# Substitutions in a minibinder against a molybdopterin synthase sulfur carrier subunit

The target is the molybdopterin synthase sulfur carrier subunit from Subtercola.

Target sequence: MDARSQAVTEGADGRSRVGVRVRYFAAAKAAAGVAEEVCEVGDGSTIDALLGEAGLGGHPVLGRSTFLVNGVATTDRAHLLRDADQLDVLPPFAGG

Starting binder sequence: PSRLEMLKFNLGAVKFMLAVARGEHPSFKGMYKAFDDPESQALMASIAKKVKKKVGGKEISDEEMYDMMIKEFEKEIKKAQ

Predicted complex (target, then binder):
């Protein structure tokens, strides 16, 4: 009978938290320490906000990364994310 | 996969990256292995090294880098045929 174990998690603005599936490739995987994870963010969070939540805000490897949102490439870190979105983080090719 | 198949696959990935460097929003059609597969990464590094050797340390844009890599891939494909 622990009601706290079922408590709804809300963001700072009271919005619902959503799960974004994230995959990290190459140097981004090394920076994140995992190949993939589900990041919990507020609905409509940006890619930039998600990376900050993941502890990767300002990481040099991510400065020139390409992102796939549901398979479509973007470099715009202001792109908005929704529940169950798939985010892929593709750093630049090493040495190139 | 054969060397020819590896070359053609990774050429596609470089063309994707060139489109991104040009400000386009290409769809990614199952090419994620090029960014994480060790054999593909080694091939990519080999091609990038040839381009760096040709430019002699001169700084070039991402667009120019990828364009030159495509030309190197095309040369390697001809050799493998």
């Amino acid at each position: 009978m622990d009601a706290r174990s079922q408590a709804v998690t809300e963001g700072a603005d009271g919005r619902s938290r959503v799960g974004v599936r994230v995959r990290y490739f190459a140097a981004a995987k090394a920076a994140a320490g995992v190949a993939e994870e589900v990041c919990e963010v507020g609905d409509g969070s940006t890619i930039d906000a998600l990376l900050g939540e993941a502890g990767l805000g300002g990481h040099p490897v991510l400065g020139r990364s390409t992102f796939l949102v549901n398979g479509v490439a973007t470099t715009d870190r202001a792109h908005l994310l929704r529940d169950a979105d798939q985010l892929d983080v593709l750093p630049p090719f090493a040495g190139g | 996969p054969s060397r020819l198949e590896m070359l053609k696959f990774n050429l596609g990935a470089v063309k994707f990256m060139l489109a991104v460097a040009r400000g386009e929003h290409p769809s990614f059609k199952g090419m994620y292995k090029a960014f994480d597969d060790p054999e593909s990464q080694a091939l990519m590094a080999s091609i990038a090294k040839k381009v760096k050797k040709k430019v002699g340390g001169k700084e070039i844009s991402d667009e120019e880098m990828y364009d030159m890599m495509i030309k190197e891939f095309e040369k390697e494909i001809k050799k493998a045929q």

All structures and changes in binding described here are computational predictions, not measurements.

## Step 1: F35R and D36S

Both substitutions fall in the binder's second helix. F35 rests against target F25, L90 and F93, while D36 touches target F25, hydrogen-bonds to the backbone of A26 and forms a salt bridge with K29.

The variant underperforms the starting design in silico by a wide margin, and the model cannot place it reliably. Putting a charge into a hydrophobic patch is a likely cause, though the loss of the aspartate's bonds could also contribute.

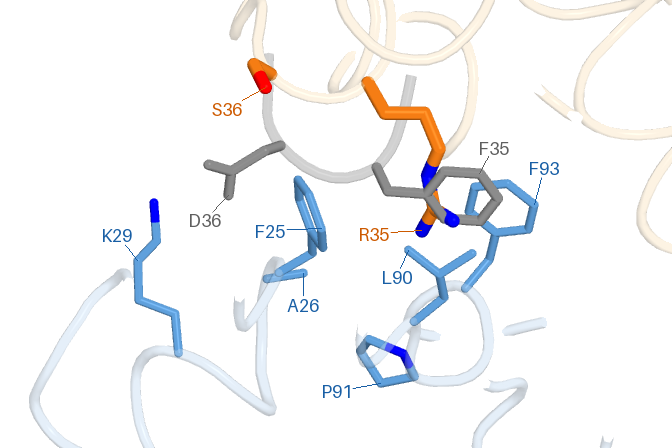
F35R and D36S laid onto the earlier pose near target F25, A26, K29, L90 and F93, with old side chains in gray, new ones in orange and target residues in blue. These views use one predicted model apiece and draw its polar contacts as dashes; the text goes by what most predictions agree on, which may be fewer bonds.

## Step 2: V20I and D62Q

V20, in the binder's first helix, lies against target T66. D62, in the fourth, forms a salt bridge with target R64.

In silico the pair performs about level with the starting design, which remains the incumbent. I20 reaches target A73 as well as T66, while Q62 only grazes P92. Binder F16 and H25 both lose their contacts with A73. Either the salt bridge matters little or the gains and losses cancel.

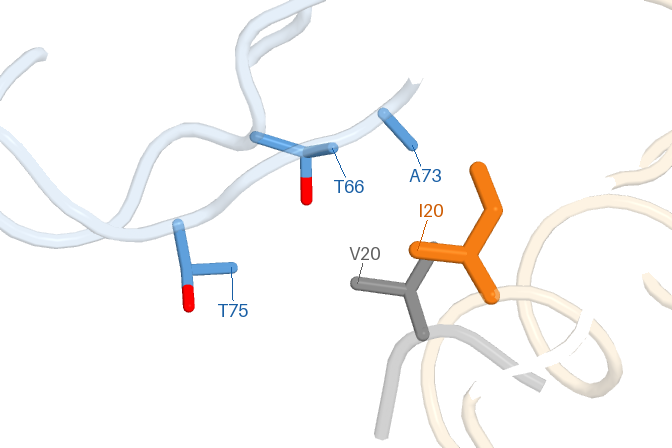
V20I beside target T66, A73 and T75.

## Step 3: H25Q

Binder H25 sits in the loop after the first helix and hydrogen-bonds to the backbone of target A73.

This substitution outperforms the incumbent in silico and is carried forward. Q25 only brushes target V72 and A73. Elsewhere, binder M17 gains contact with target T66, and binder F16 loses L90. The first helix may settle a little differently, but the contacts do not clearly explain the gain.

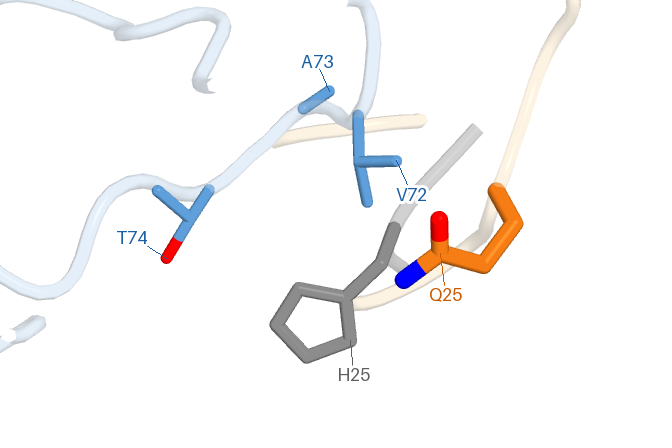
H25Q beside target V72, A73 and T74.

## Step 4: V14I and D62P

V14, in the binder's first helix, touches target F93, and D62 still pairs with target R64.

The computed result is roughly a tie, so the H25Q design stays. I14 keeps the F93 contact, while P62 has no lasting partner on the target. Binder Q25 and K52 gain hydrogen bonds to the backbones of target A73 and A94, respectively. The salt bridge again seems dispensable, although the other changes could mask a cost.

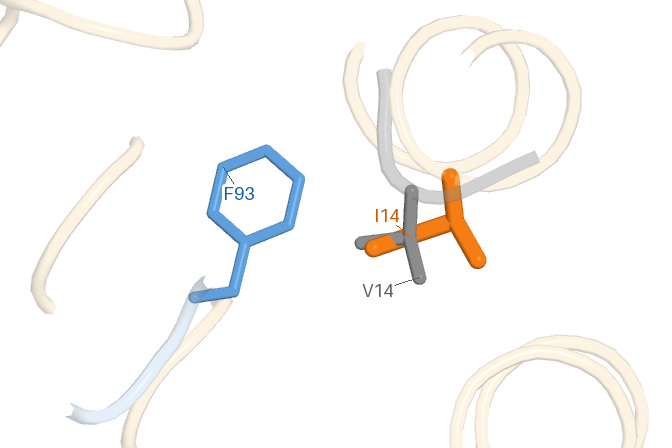
V14I beside target F93.

## Step 5: A45V

A45, in the binder's third helix, makes light contact with target A94.

Valine underperforms alanine in silico and is dropped. It only skims target G96, at the end of the chain. A branched side chain may fit poorly beside this tail, and valine also favors helices less than alanine does.

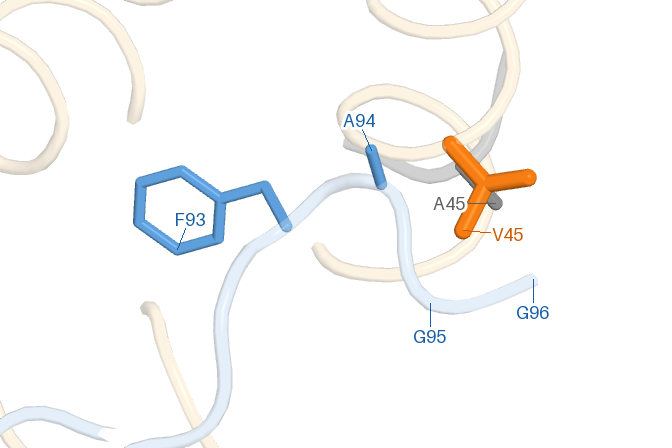
A45V beside target F93, A94, G95 and G96.

## Step 6: G12A

G12 lies in the binder's first helix and has no consistent contact with the target.

The variant neither outperforms nor underperforms the incumbent appreciably in silico, and is not kept. A12 also stays clear of the target. Alanine generally stabilizes a helix relative to glycine, but any such effect does not show in predicted binding.

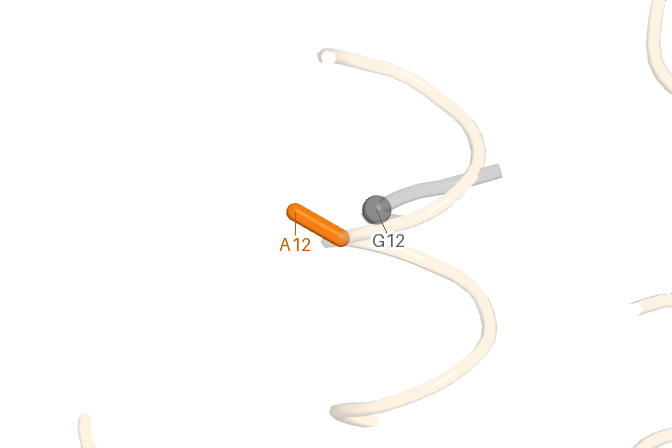
G12A, with no target residue close enough to be drawn.

## Step 7: Q41N

Q41, in the binder's third helix, just reaches target A26.

In silico performance is essentially unchanged, and the incumbent stays. The shorter amide keeps the same faint contact, which suggests a peripheral position. Binder Y32 loses its contact with target L68 and its hydrogen bond to D88 without an evident penalty.

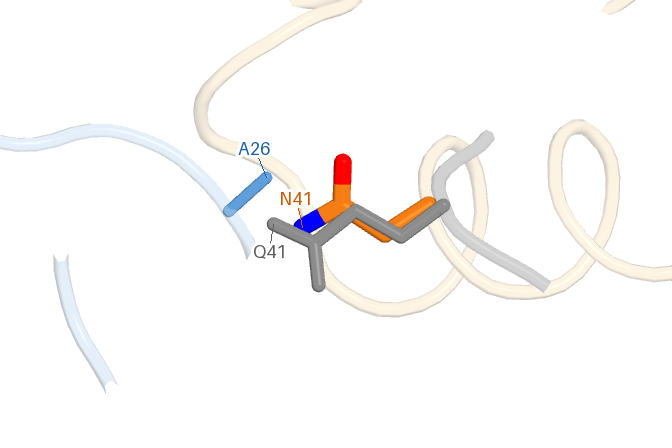
Q41N beside target A26.

## Step 8: F28I and F35R

F28, in the loop before the binder's second helix, lies against target L68 and L90. F35 covers target F25, L90 and F93.

Together the substitutions underperform heavily in silico, leaving no trustworthy pose. F35R is shared with step 1, so the arginine is the natural suspect. Isoleucine may also be a poor stand-in for the ring at 28, but this pair cannot establish that.

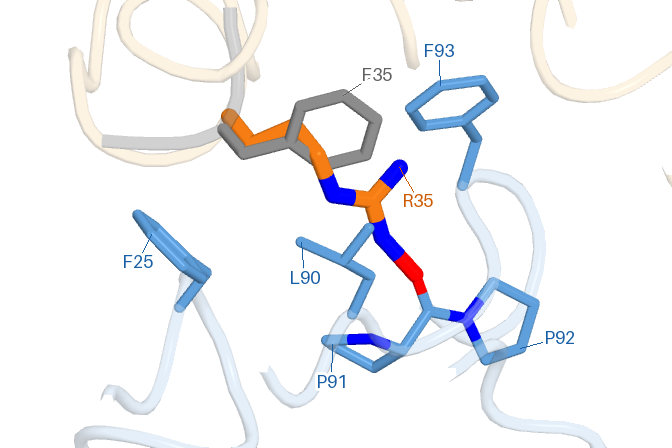
F35R beside target F25, L90, P91, P92 and F93.

## Step 9: F35S

Here binder F35 alone changes, exchanging the ring that meets target F25, L90 and F93 for a small polar side chain.

Serine underperforms the incumbent by a large margin in silico, again without a reliable placement. This isolates position 35. Since both a small neutral residue and a long charged one accompany large losses, the likely common cause is the missing hydrophobic ring that bridges three target side chains.

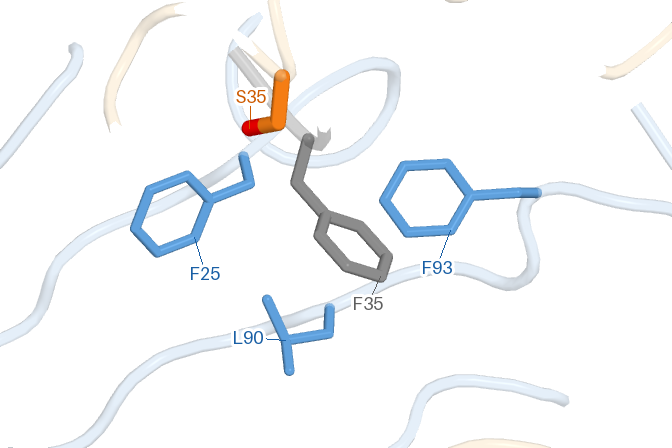
F35S beside target F25, L90 and F93.

## Step 10: E59D

E59 sits in the loop between the binder's third and fourth helices, out of regular reach of the target.

The two designs are about even in silico, so the glutamate stays. D59 makes no lasting contact either. Shortening a side chain away from the interface while keeping its charge probably changes little.

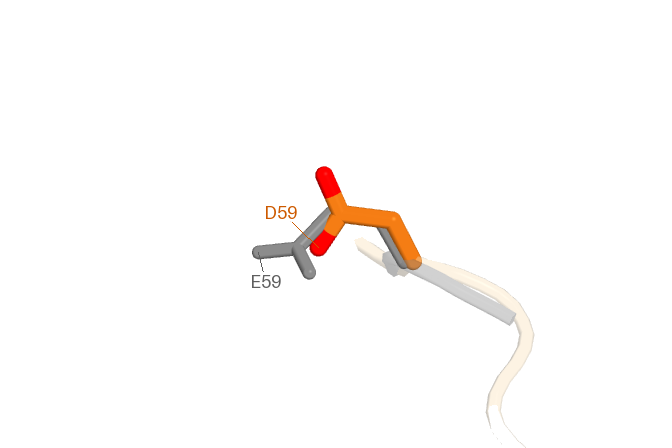
E59D, with the old binder laid onto the new pose and no target residue close enough to be drawn.

## Step 11: A45I and K52F

Both positions are in the binder's third helix. A45 lightly touches target A94, and K52 skims A94 and G95.

The combination underperforms in silico and is discarded. Its pose is too uncertain to read contacts from. The result fits step 5 in suggesting that position 45 dislikes branched bulk, but the phenylalanine may share the blame.

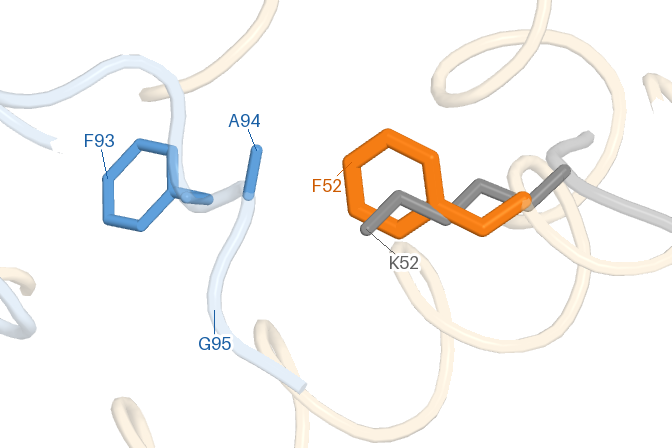
K52F beside target F93, A94 and G95.

## Step 12: S27K

Binder S27 lies in the loop between the first two helices and does not engage the target consistently.

In silico, lysine outperforms serine by a wide margin, and the design with H25Q and S27K becomes the incumbent. K27 itself finds no stable partner. The additions appear around target F93, whose side chain now meets binder A13 and whose backbone hydrogen-bonds with binder Y66. The effect is probably indirect, perhaps through a shift in the loop that seats F93 better.

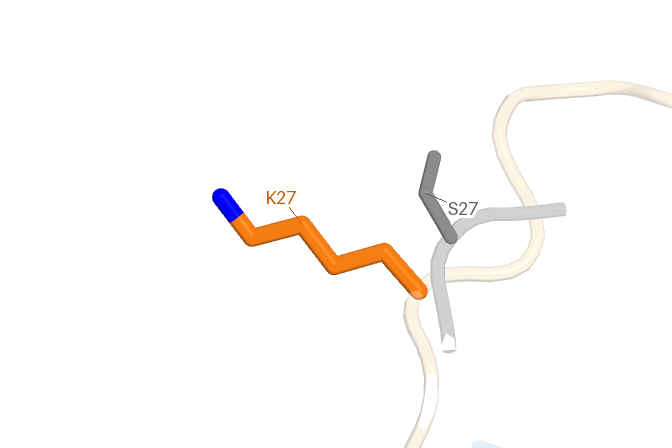
S27K, with no target residue close enough to be drawn.

## Step 13: S40Y and V55A

S40 and V55 lie toward opposite ends of the binder's third helix, and neither holds a contact with the target.

The pair outperforms the incumbent in silico, and both substitutions are carried forward. Neither new residue engages the target. Binder F35 even loses a backbone hydrogen bond with target A26, and binder D36 loses its salt bridge with K29. The contacts do not account for the gain, and neither substitution can be credited alone.

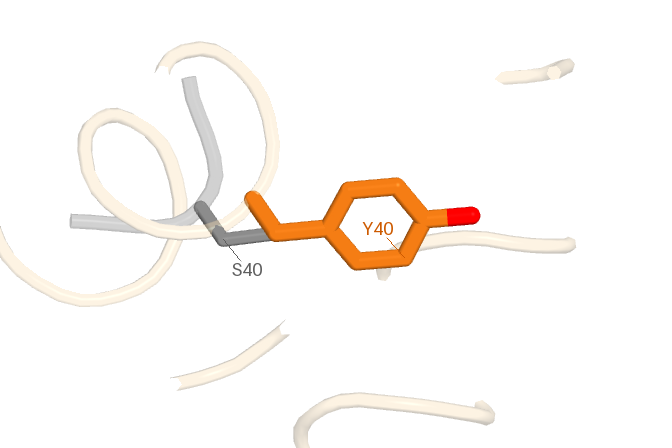
S40Y, with no target residue close enough to be drawn.

## Step 14: K52R

In the current incumbent, binder K52 hydrogen-bonds to the backbone of target G96.

Arginine roughly matches lysine in silico and is not adopted. R52 bonds to the backbone of target A94 instead, and binder F35 regains its backbone bond with A26. One hydrogen bond to the tail appears to be about as good as another.

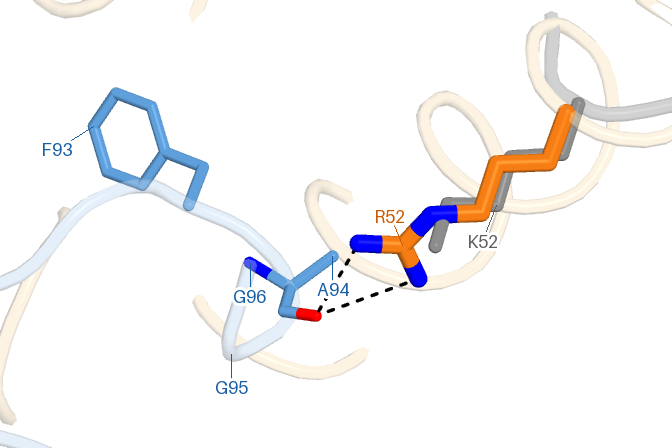
K52R beside target F93, A94, G95 and G96.

## Step 15: A13F

A13, in the binder's first helix, sets its methyl group against target F93.

The variant falls far behind, underperforming the incumbent in silico. F13 reaches target L90 as well as F93, and binder P26 and K27 gain contacts with A73 and V72, respectively. However, binder F28 loses L90, and binder Y66 loses its hydrogen bond to F93. The new ring probably crowds an already filled site and displaces better interactions.

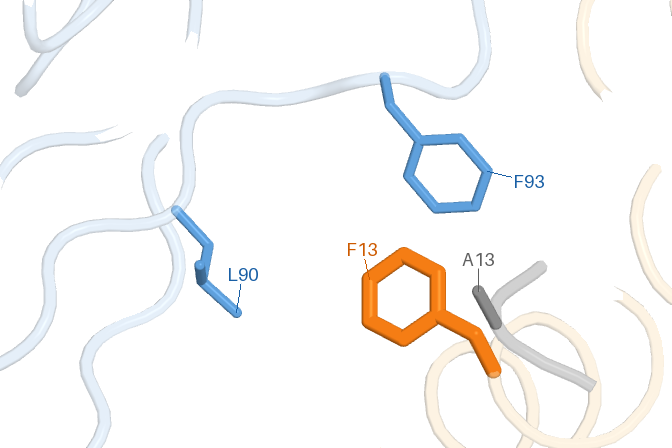
A13F beside target L90 and F93.

## Step 16: K52P

Binder K52, with its hydrogen bond to the backbone of target G96, is now replaced by proline.

No clear difference emerges in silico, and lysine is retained. P52 has no persistent contact with the target, so the bond to the tail seems to contribute little. This also shifts suspicion in step 11 toward A45I, without clearing K52F. Proline usually disrupts helices, so the tie says little about the binder's own stability.

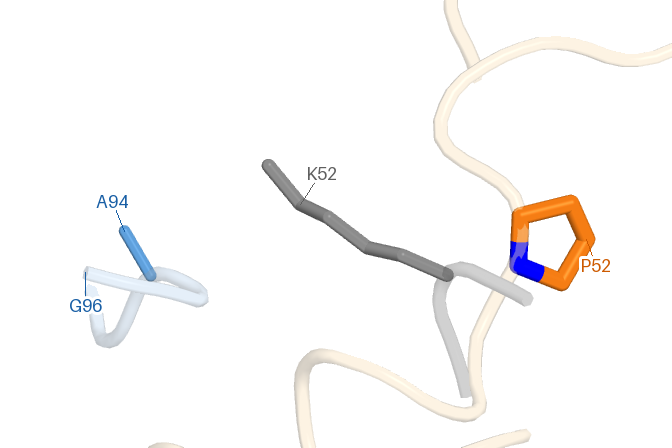
K52P beside target A94 and G96.

## Step 17: Y32D

Y32, in the binder's second helix, lies against target F25, L68 and D88 and hydrogen-bonds to R23 and D88.

Aspartate underperforms sharply in silico, and the incumbent stands. D32 keeps only the F25 contact. Binder F28 loses both L68 and L90, although binder F16 picks up L68 and binder M31 picks up L90. The short acid probably cannot cover the hydrophobic surface or reach the tyrosine's polar partners, and target D88 may repel it.

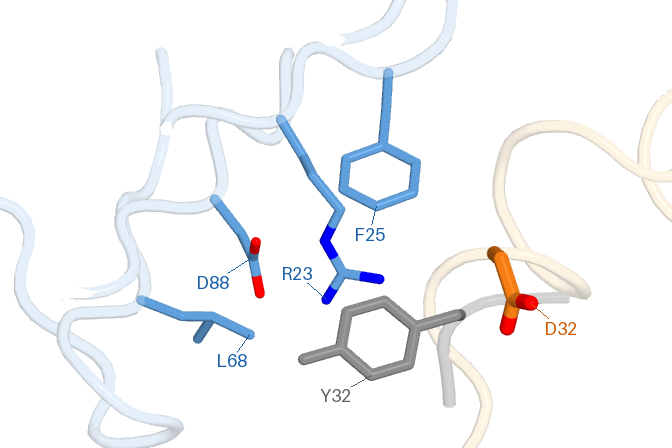
Y32D beside target R23, F25, L68 and D88.

## The final design

The best design carries H25Q, S27K, S40Y and V55A. It far outperforms the starting design in silico, and its interface is predicted with confidence.

Final binder sequence: PSRLEMLKFNLGAVKFMLAVARGEQPKFKGMYKAFDDPEYQALMASIAKKVKKKAGGKEISDEEMYDMMIKEFEKEIKKAQ

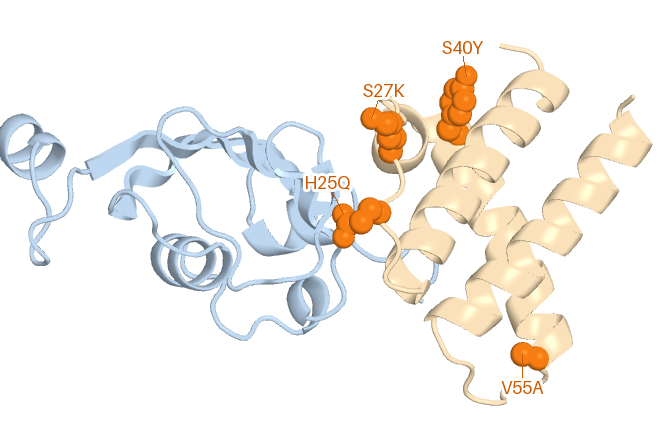
The final complex, with the target in pale blue, the binder in pale orange and the side chains that differ from the start as orange spheres.

## What the predictions favor against this target

The predictions favor a close hydrophobic fit over target F25, L68 and L90, on the strands, and around F93 in the tail. Binder position 35 calls for a large nonpolar side chain such as phenylalanine. Position 32 suits tyrosine, whose ring covers target F25 and L68 while its hydroxyl can bond to R23 and D88. Binder F28 adds contact with L68 and L90, though it is never varied alone.

Target F93 is also surrounded by binder A13, V14, M17, A34, M44 and Y66. On the other side, binder F16 meets target A73, and binder M17 and V20 meet T66. Small side chains are preferred at binder positions 13 and 45, where alanine does better than every bulkier variant tried.

Peripheral polar contacts, including those of binder K52 and probably D62, appear to matter less. The retained substitutions all sit at the edge of the interface or away from it, so such positions are worth exploring even when their effects are hard to explain. The changes to avoid are a polar or charged residue in place of the ring at 35, an acid at 32, and extra bulk at 13 or 45.